# Mutating a minibinder against 3-hydroxyacyl-ACP dehydratase

The target is 3-hydroxyacyl-ACP dehydratase from Desulfuromonadia.

Target sequence: MGAAAMTTDLTLPMPARLLIPHRPPMQLVERLLSYADQAGEVEALFPADSLLAAADGTLDGVALVELLAQGYAVIKGYDDLLQGKEISKGYLVGLRKLRLTGTARTGERLLVRIRTVGSFEGFAVAEGEVERDGAVVASGTLKLWIVGDAAGEAA

Starting minibinder: DKIKEIIEELTEKIYSIIDDPEIAERAIKLGKRLISAYPDKPFKKVFEDLDQNNSYFSLAGILASLLYKYEKKQ

This is the structural model for those sequences.
Amino acid sequence: MGAAAMTTDLTLPMPARLLIPHRPPMQLVERLLSYADQAGEVEALFPADSLLAAADGTLDGVALVELLAQGYAVIKGYDDLLQGKEISKGYLVGLRKLRLTGTARTGERLLVRIRTVGSFEGFAVAEGEVERDGAVVASGTLKLWIVGDAAGEAA
Amino acid sequence: DKIKEIIEELTEKIYSIIDDPEIAERAIKLGKRLISAYPDKPFKKVFEDLDQNNSYFSLAGILASLLYKYEKKQ
Repeated sequence: MGAAAMTTDLTLPMPARLLIPHRPPMQLVERLLSYADQAGEVEALFPADSLLAAADGTLDGVALVELLAQGYAVIKGYDDLLQGKEISKGYLVGLRKLRLTGTARTGERLLVRIRTVGSFEGFAVAEGEVERDGAVVASGTLKLWIVGDAAGEAA
Repeated sequence: DKIKEIIEELTEKIYSIIDDPEIAERAIKLGKRLISAYPDKPFKKVFEDLDQNNSYFSLAGILASLLYKYEKKQ
């Protein structure tokens, strides 16, 4: 663990804004609630002024896909800090097996569950779900290319 | 025009990422709405530190990256 990580309070829950570059109104994840072994639970909601919502506050289910991506960014950022690294830059290269089985409204609290299922030299695969009131409303597999994990690793 | 080029690149990028064409089309429609609502204002500012702060791929991140790239061509 690096010197910067040793001085950073990583006690959970913690604000997502410390783990990702997204800011309001496009920041949709609020807190990292739990983390273990590259898996975690992230609290999310769409703010009342979300650009992703219709005028009546309803969301097309495709907006929930954004939560999968931001949820992964949160758990990856937390993992980077645990390893004493700066927060990584990366690219979404695939979204697979997307299932949009529900929707949400602005202001509703949502739970994003993310787990990294494989990684190799900068390439990562994760699975994710968005829950509303305990029911899954969106799920999918993310494929990511993380800049610097393979080439920038000092160890 | 700039907006047409951004939409064309967004369309290509979304289809390269999302393998379900129905969901890809819905994502493109959402991206077009975002472009139309905020062509040159708070949307860009939301991601103004993109190069300075690492970012992950998301619909918002993809769009911000394209808008940033397009401005650099000027």

All structures and binding effects described here are predicted by computation, and none has been measured.

Step 1. The binder loop mutations Asn54Ala and Tyr56His leave the ranking about where it was. Position 54 gives up its contact with target Lys89, while position 56 trades contact with target Lys76 for a backbone hydrogen bond to Gly90. These changes may roughly cancel. The starting design remains the template, the best design so far, on which each step is built and against which it is judged.

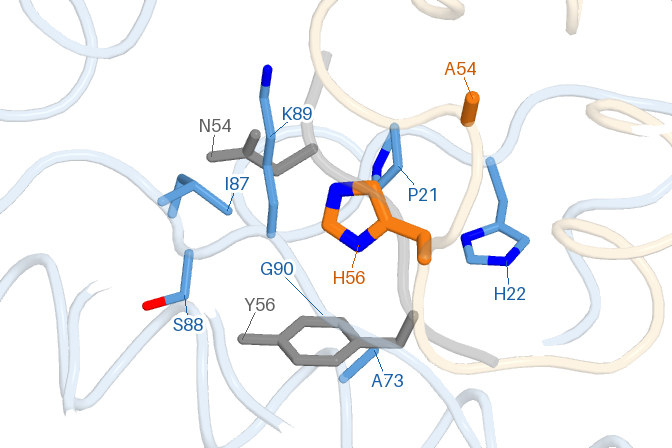
Tyr56His and Asn54Ala, with old side chains in gray, new ones in orange, and target residues including Lys89 and Gly90 in blue. Throughout, dashed lines are the polar contacts of just the one model drawn; the discussion ignores those that don't recur across predictions.

Step 2. With Asp19Gly, Tyr38Val and Ser55Val, all in loops, the design ranks far lower and is set aside. Glycine cannot keep the salt bridge from binder Asp19 to target Arg96, a plausible cause of the drop. Val55 gains a backbone hydrogen bond to target Gly90, but binder Phe57 loses contact with that residue. Position 38 has no steady target contact in either form.

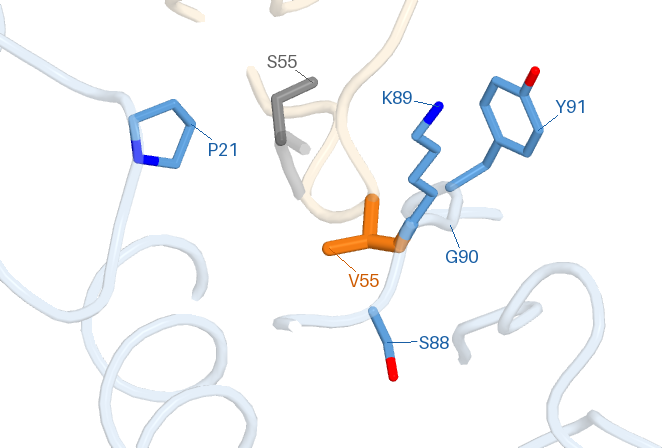
Ser55Val beside target Pro21, Gly90 and Tyr91.

Step 3. Combining Asp40Glu with Asn54Ala and Tyr56His makes no clear difference to predicted binding, so the template stays. Loop position 40 does not engage the target. His56 forms backbone hydrogen bonds to target Gly90 and Leu92 and rests against Tyr91, perhaps offsetting contacts lost with target Lys89, Lys76, Leu52 and Pro21.

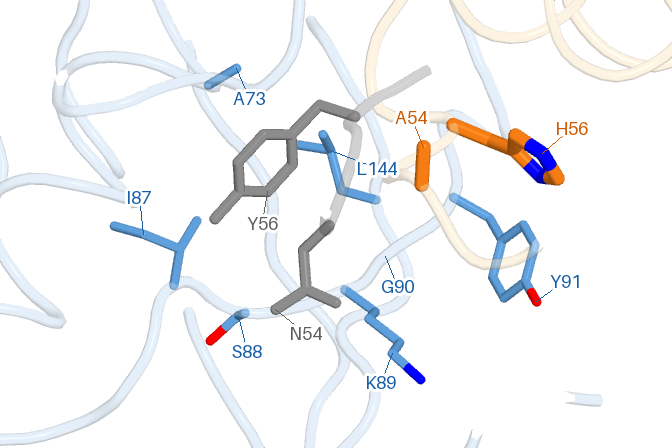
Tyr56His and Asn54Ala near target Lys89, Gly90 and Tyr91.

Step 4. Ser16Ile, Asp19Glu and Ser58His give a much poorer predicted binder and are dropped. Glu19 preserves the salt bridge to target Arg96, and position 16 was marginal already, so suspicion falls on loop position 58. Serine there donates or accepts hydrogen bonds with target His22 and Glu66, whereas the bulkier histidine only leans against Val65 and Glu66. The neighboring binder Leu59 also loses its backbone bond to target Glu66.

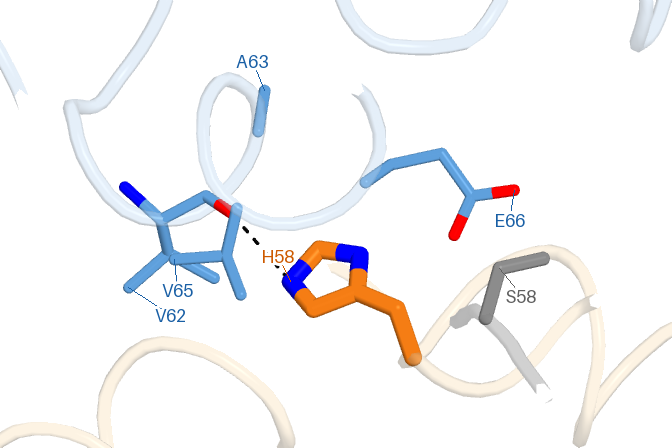
Ser58His near target Val65 and Glu66, with the old binder overlaid on the new pose.

Step 5. The pair Arg26Lys and Leu59Lys is strongly disfavored by the calculation, and neither is kept. In the template, Arg26 in helix 2 forms a salt bridge with target Asp60, and the backbone of Leu59 in helix 3 bonds to target Glu66. The mutant cannot be placed reliably on the target, so there are no trustworthy new contacts to explain the result.

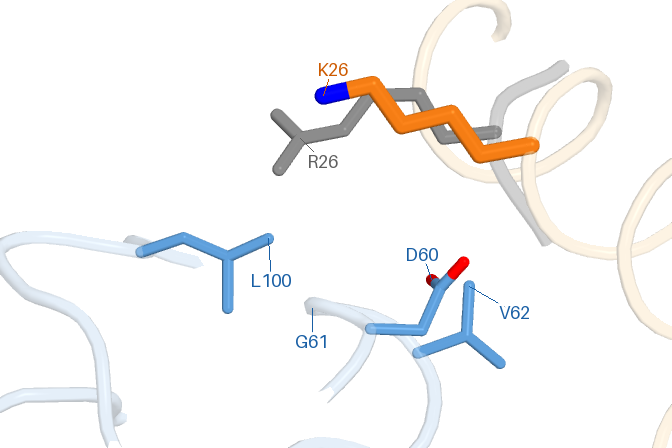
Arg26Lys with target Asp60, Val62 and Leu100.

Step 6. Ile17Phe in helix 1 and Phe57Gln in the loop before helix 3 rank lower, leaving the template unchanged. Phe17 retains the isoleucine's contacts along the target strand from Leu92 to Arg96. Polar Gln57, however, only grazes the surface around target Gly90, and binder Ser58 loses its hydrogen bond to target His22. The loop change seems the likelier cause.

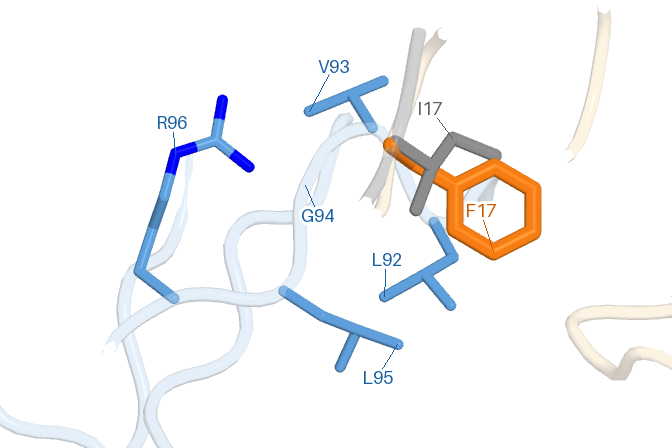
Ile17Phe along the target strand from Leu92 to Arg96.

Step 7. Ser55Ala with Phe57Val ranks level with the template and is not adopted. Ala55 settles against target Pro21 and His22, while Val57 touches target Ala73 and makes a backbone hydrogen bond to Gly90. In this arrangement of the loop, the new contacts may make up for the missing aromatic ring.

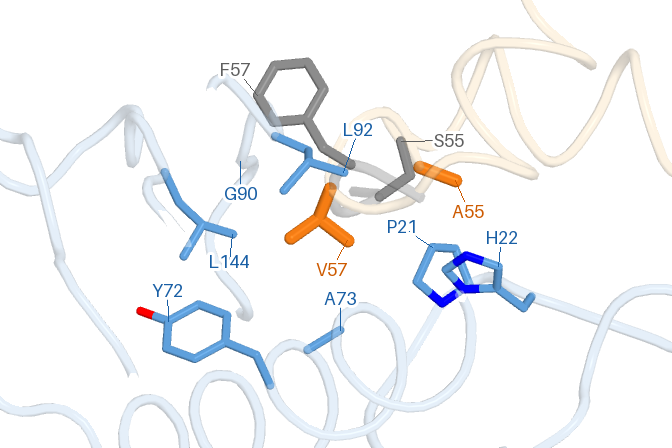
Phe57Val and Ser55Ala among target Pro21, His22, Ala73 and Gly90.

Step 8. Together, the loop mutations Lys41Met, Leu50Ile and Asn54Ala are predicted to stabilize the complex, and all three enter the template. None of the new side chains makes a firm target contact. The gains appear nearby: binder Val46 and Glu48 form backbone hydrogen bonds to target Arg23 and Pro21 respectively, and binder Phe47 meets that proline too. The mutations may help the loop adopt a better-fitting shape. None can be credited alone, and Asn54Ala brought no net gain with its earlier partners.

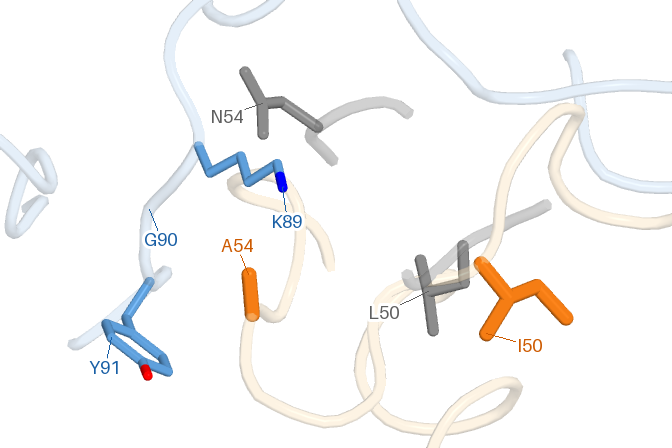
Asn54Ala and Leu50Ile with target Lys89, Gly90 and Tyr91, the old binder superimposed on the new pose.

Step 9. Adding Leu34Phe and Ser55Gln is expected to give a weaker binder, so both are discarded. In the new template, Ser55 hydrogen-bonds to the backbone of target Gly90 and Leu92 and lies against Tyr91. The longer glutamine merely brushes Gly90, suggesting a poor fit so close to the strand. Phe34 in helix 2 keeps contact with target Leu51 and adds Met26, without rescuing the pair.

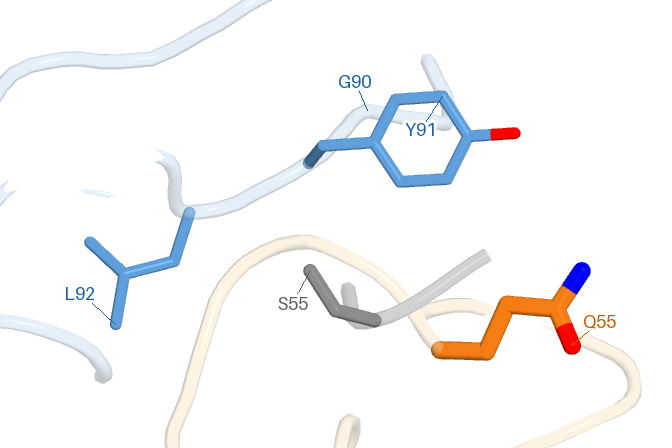
Ser55Gln beside target Gly90, Tyr91 and Leu92.

Step 10. A design carrying Arg33Phe and Phe57Ile ranks far lower and goes no further. The template's Phe57 now occupies a pocket that includes target Tyr72, Ala73, Lys76, Leu144 and Ile146, of which isoleucine reaches only Ala73 and Leu144. Phe33 cannot make arginine's hydrogen bond to the backbone of target Leu51, and the loop bonds gained in step 8 disappear. The ring at 57 may matter more than it did in step 7, though either mutation could contribute.

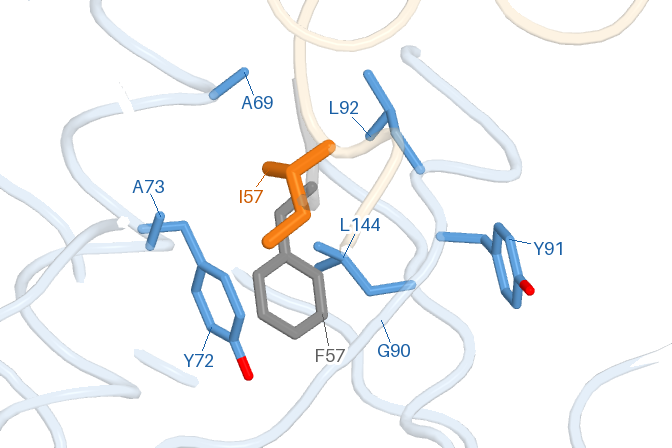
Phe57Ile among target Tyr72, Ala73 and Leu144.

Step 11. Met41Ile and Tyr56Met are disfavored by the calculation, and the template holds. Ile41 gains contact with target Leu51. Tyr56 had touched target Pro21 and bonded to the backbone of Gly90, but methionine shifts these interactions to Tyr91 and Leu92. Binder Ser55 loses its own bonds to target Gly90, so the cost may lie in how the loop lines up with the strand.

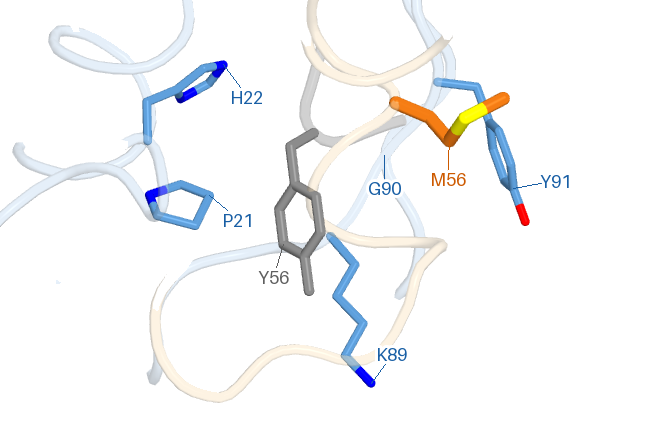
Tyr56Met near target Pro21, Gly90 and Tyr91.

Step 12. Ile17Val plus Gln52Glu makes a better predicted binder, which becomes the template. Valine is one carbon smaller than isoleucine, yet covers the same target stretch from Leu92 to Leu95 and keeps the backbone's hydrogen bonds to Leu95 and Arg96. Loop position 52 has no steady target contact before or after, and binder Ser55 loses a hydrogen bond to target Gly90. The contacts do not explain this gain.

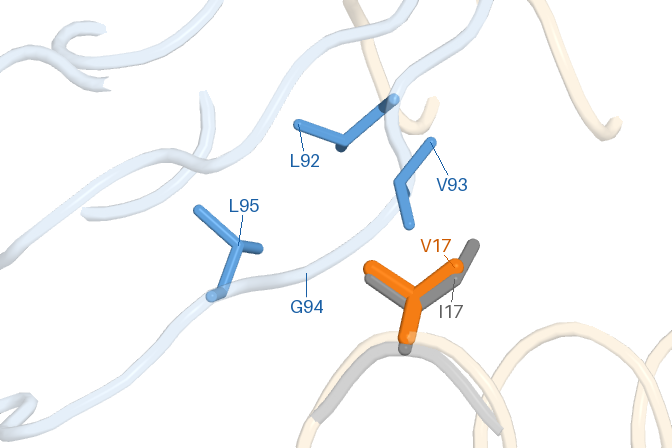
Ile17Val against target Leu92, Val93, Gly94 and Leu95.

Step 13. Leu34Val, Asp40Lys and Asn53Met are predicted to destabilize the complex and are not retained. Binder Leu34 sits against target Leu51 and Leu52, a hydrophobic patch that the shorter valine scarcely reaches. Position 53 also loses its backbone hydrogen bond to target Tyr91, while position 40 still has no lasting contact. Either loss could account for the decline.

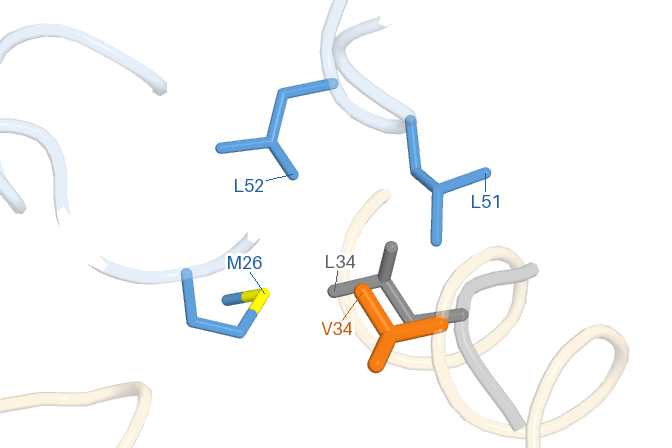
Leu34Val facing target Met26, Leu51 and Leu52.

Step 14. With Glu48Phe and Ser58Asp, the design is expected to be a much weaker binder and is rejected. Phe48 loses both the salt bridge to target Arg23 and the backbone bond to target Pro21, and neighboring loop contacts go too. Asp58 gives up serine's hydrogen bond to target His22 and puts a negative charge close to target Glu66. Lost attraction and new repulsion probably both count.

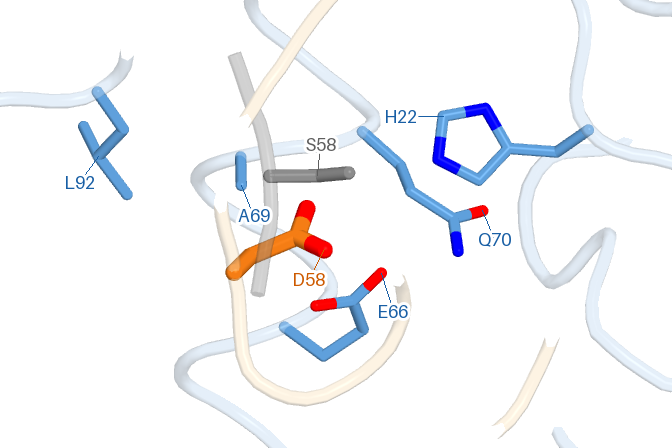
Ser58Asp near target His22, Glu66 and Ala69.

Step 15. Pairing Ile6Val with Leu34Val yields a poorer predicted binder, so the template is unchanged. Position 6 in helix 1 has no steady target contact in either form. Val34 only skims target Met26 and Leu52, which again suggests that leucine's reach is useful, although an effect of Val6 on the binder's own fold cannot be excluded.

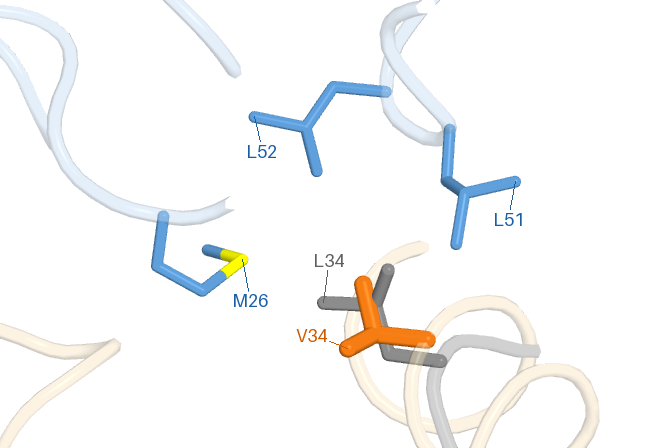
Leu34Val with target Met26, Leu51 and Leu52 alongside.

Step 16. Phe47Glu and Ala60Phe rank far lower, and neither carries forward. Charged Glu47 loses the contacts that the aromatic ring made with target Pro21 and His22, and binder Val46 loses its backbone bond to target Arg23. In helix 3, Phe60 keeps its backbone bond to target Glu66 but meets Leu52 in place of Met26. Its bulk may crowd a site where alanine fits.

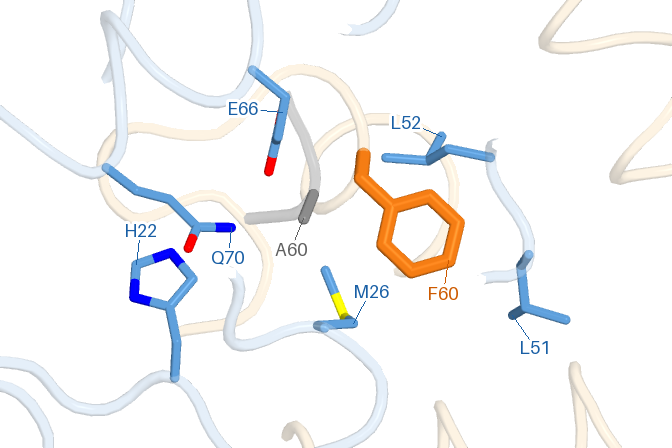
Ala60Phe among target Met26, Leu52 and Glu66.

Step 17. Leu34Val together with Gly61Ser is disfavored by the calculation, and the template stands. Val34 touches target Leu51 but loses Leu52, and binder Tyr38 loses contact with target Leu51. Position 61 in helix 3 engages the target in neither form. Valine at 34 has now ranked lower with three different sets of partners, which points to it without isolating it.

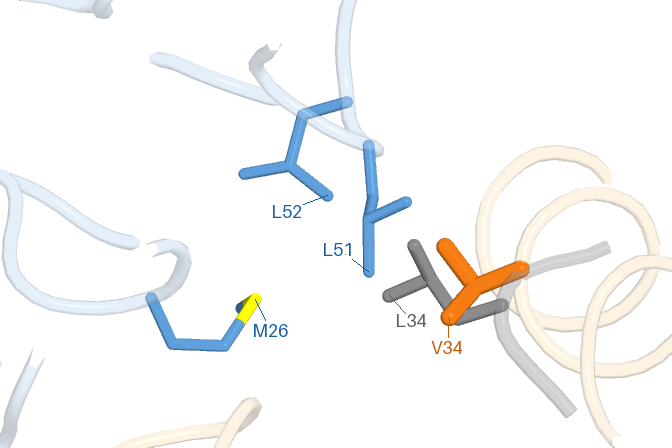
Leu34Val next to target Leu51, Leu52 and Met26.

The best design overall is the template from step 12. It ranks higher than the start, has a confidently predicted interface, and carries Ile17Val, Lys41Met, Leu50Ile, Gln52Glu and Asn54Ala.

Final minibinder: DKIKEIIEELTEKIYSVIDDPEIAERAIKLGKRLISAYPDMPFKKVFEDIDENASYFSLAGILASLLYKYEKKQ

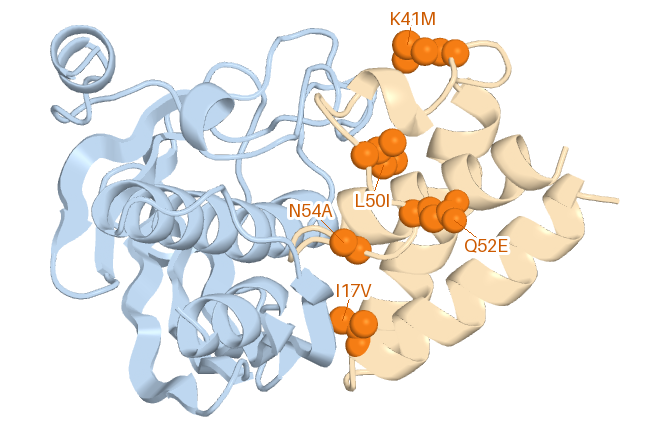
The final complex, with the target in pale blue, the binder in pale orange, and side chains that differ from the start as orange spheres.

Against this target, the predictions favor a binder that pairs backbone hydrogen bonds with well-sized hydrophobic side chains. Valine at binder position 17 suits the target strand around Leu95, with an acidic residue at 19 to meet target Arg96. In helix 2, leucines at 30 and 34 cover the target's Leu51, Leu52 and Val62 patch, while Arg33 bonds to the backbone of target Leu51.

Much of the remaining modelled interface comes from the binder's long loop and the start of helix 3. Val46, an aromatic residue at 47 and a glutamate at 48 hold the target loop around Pro21 and Arg23. Ser55 and Tyr56 align with target Gly90, Phe57 fills the pocket by target Tyr72 and Leu144, and a small, neutral serine at 58 bonds to target His22. The backbones of binder Leu59 and Ala60 engage target Glu66.

Because every step combines mutations, preferences at single positions remain inferences. With that caution, the predictions argue against removing the negative charge at binder position 19 or 48, shortening Leu34, giving up the ring at 47 or a well-seated one at 57, adding bulk at 58 or 60, and placing an acid beside target Glu66. They favor keeping these anchors while varying loop positions with little direct target contact, a kind of change found in both steps that rank higher.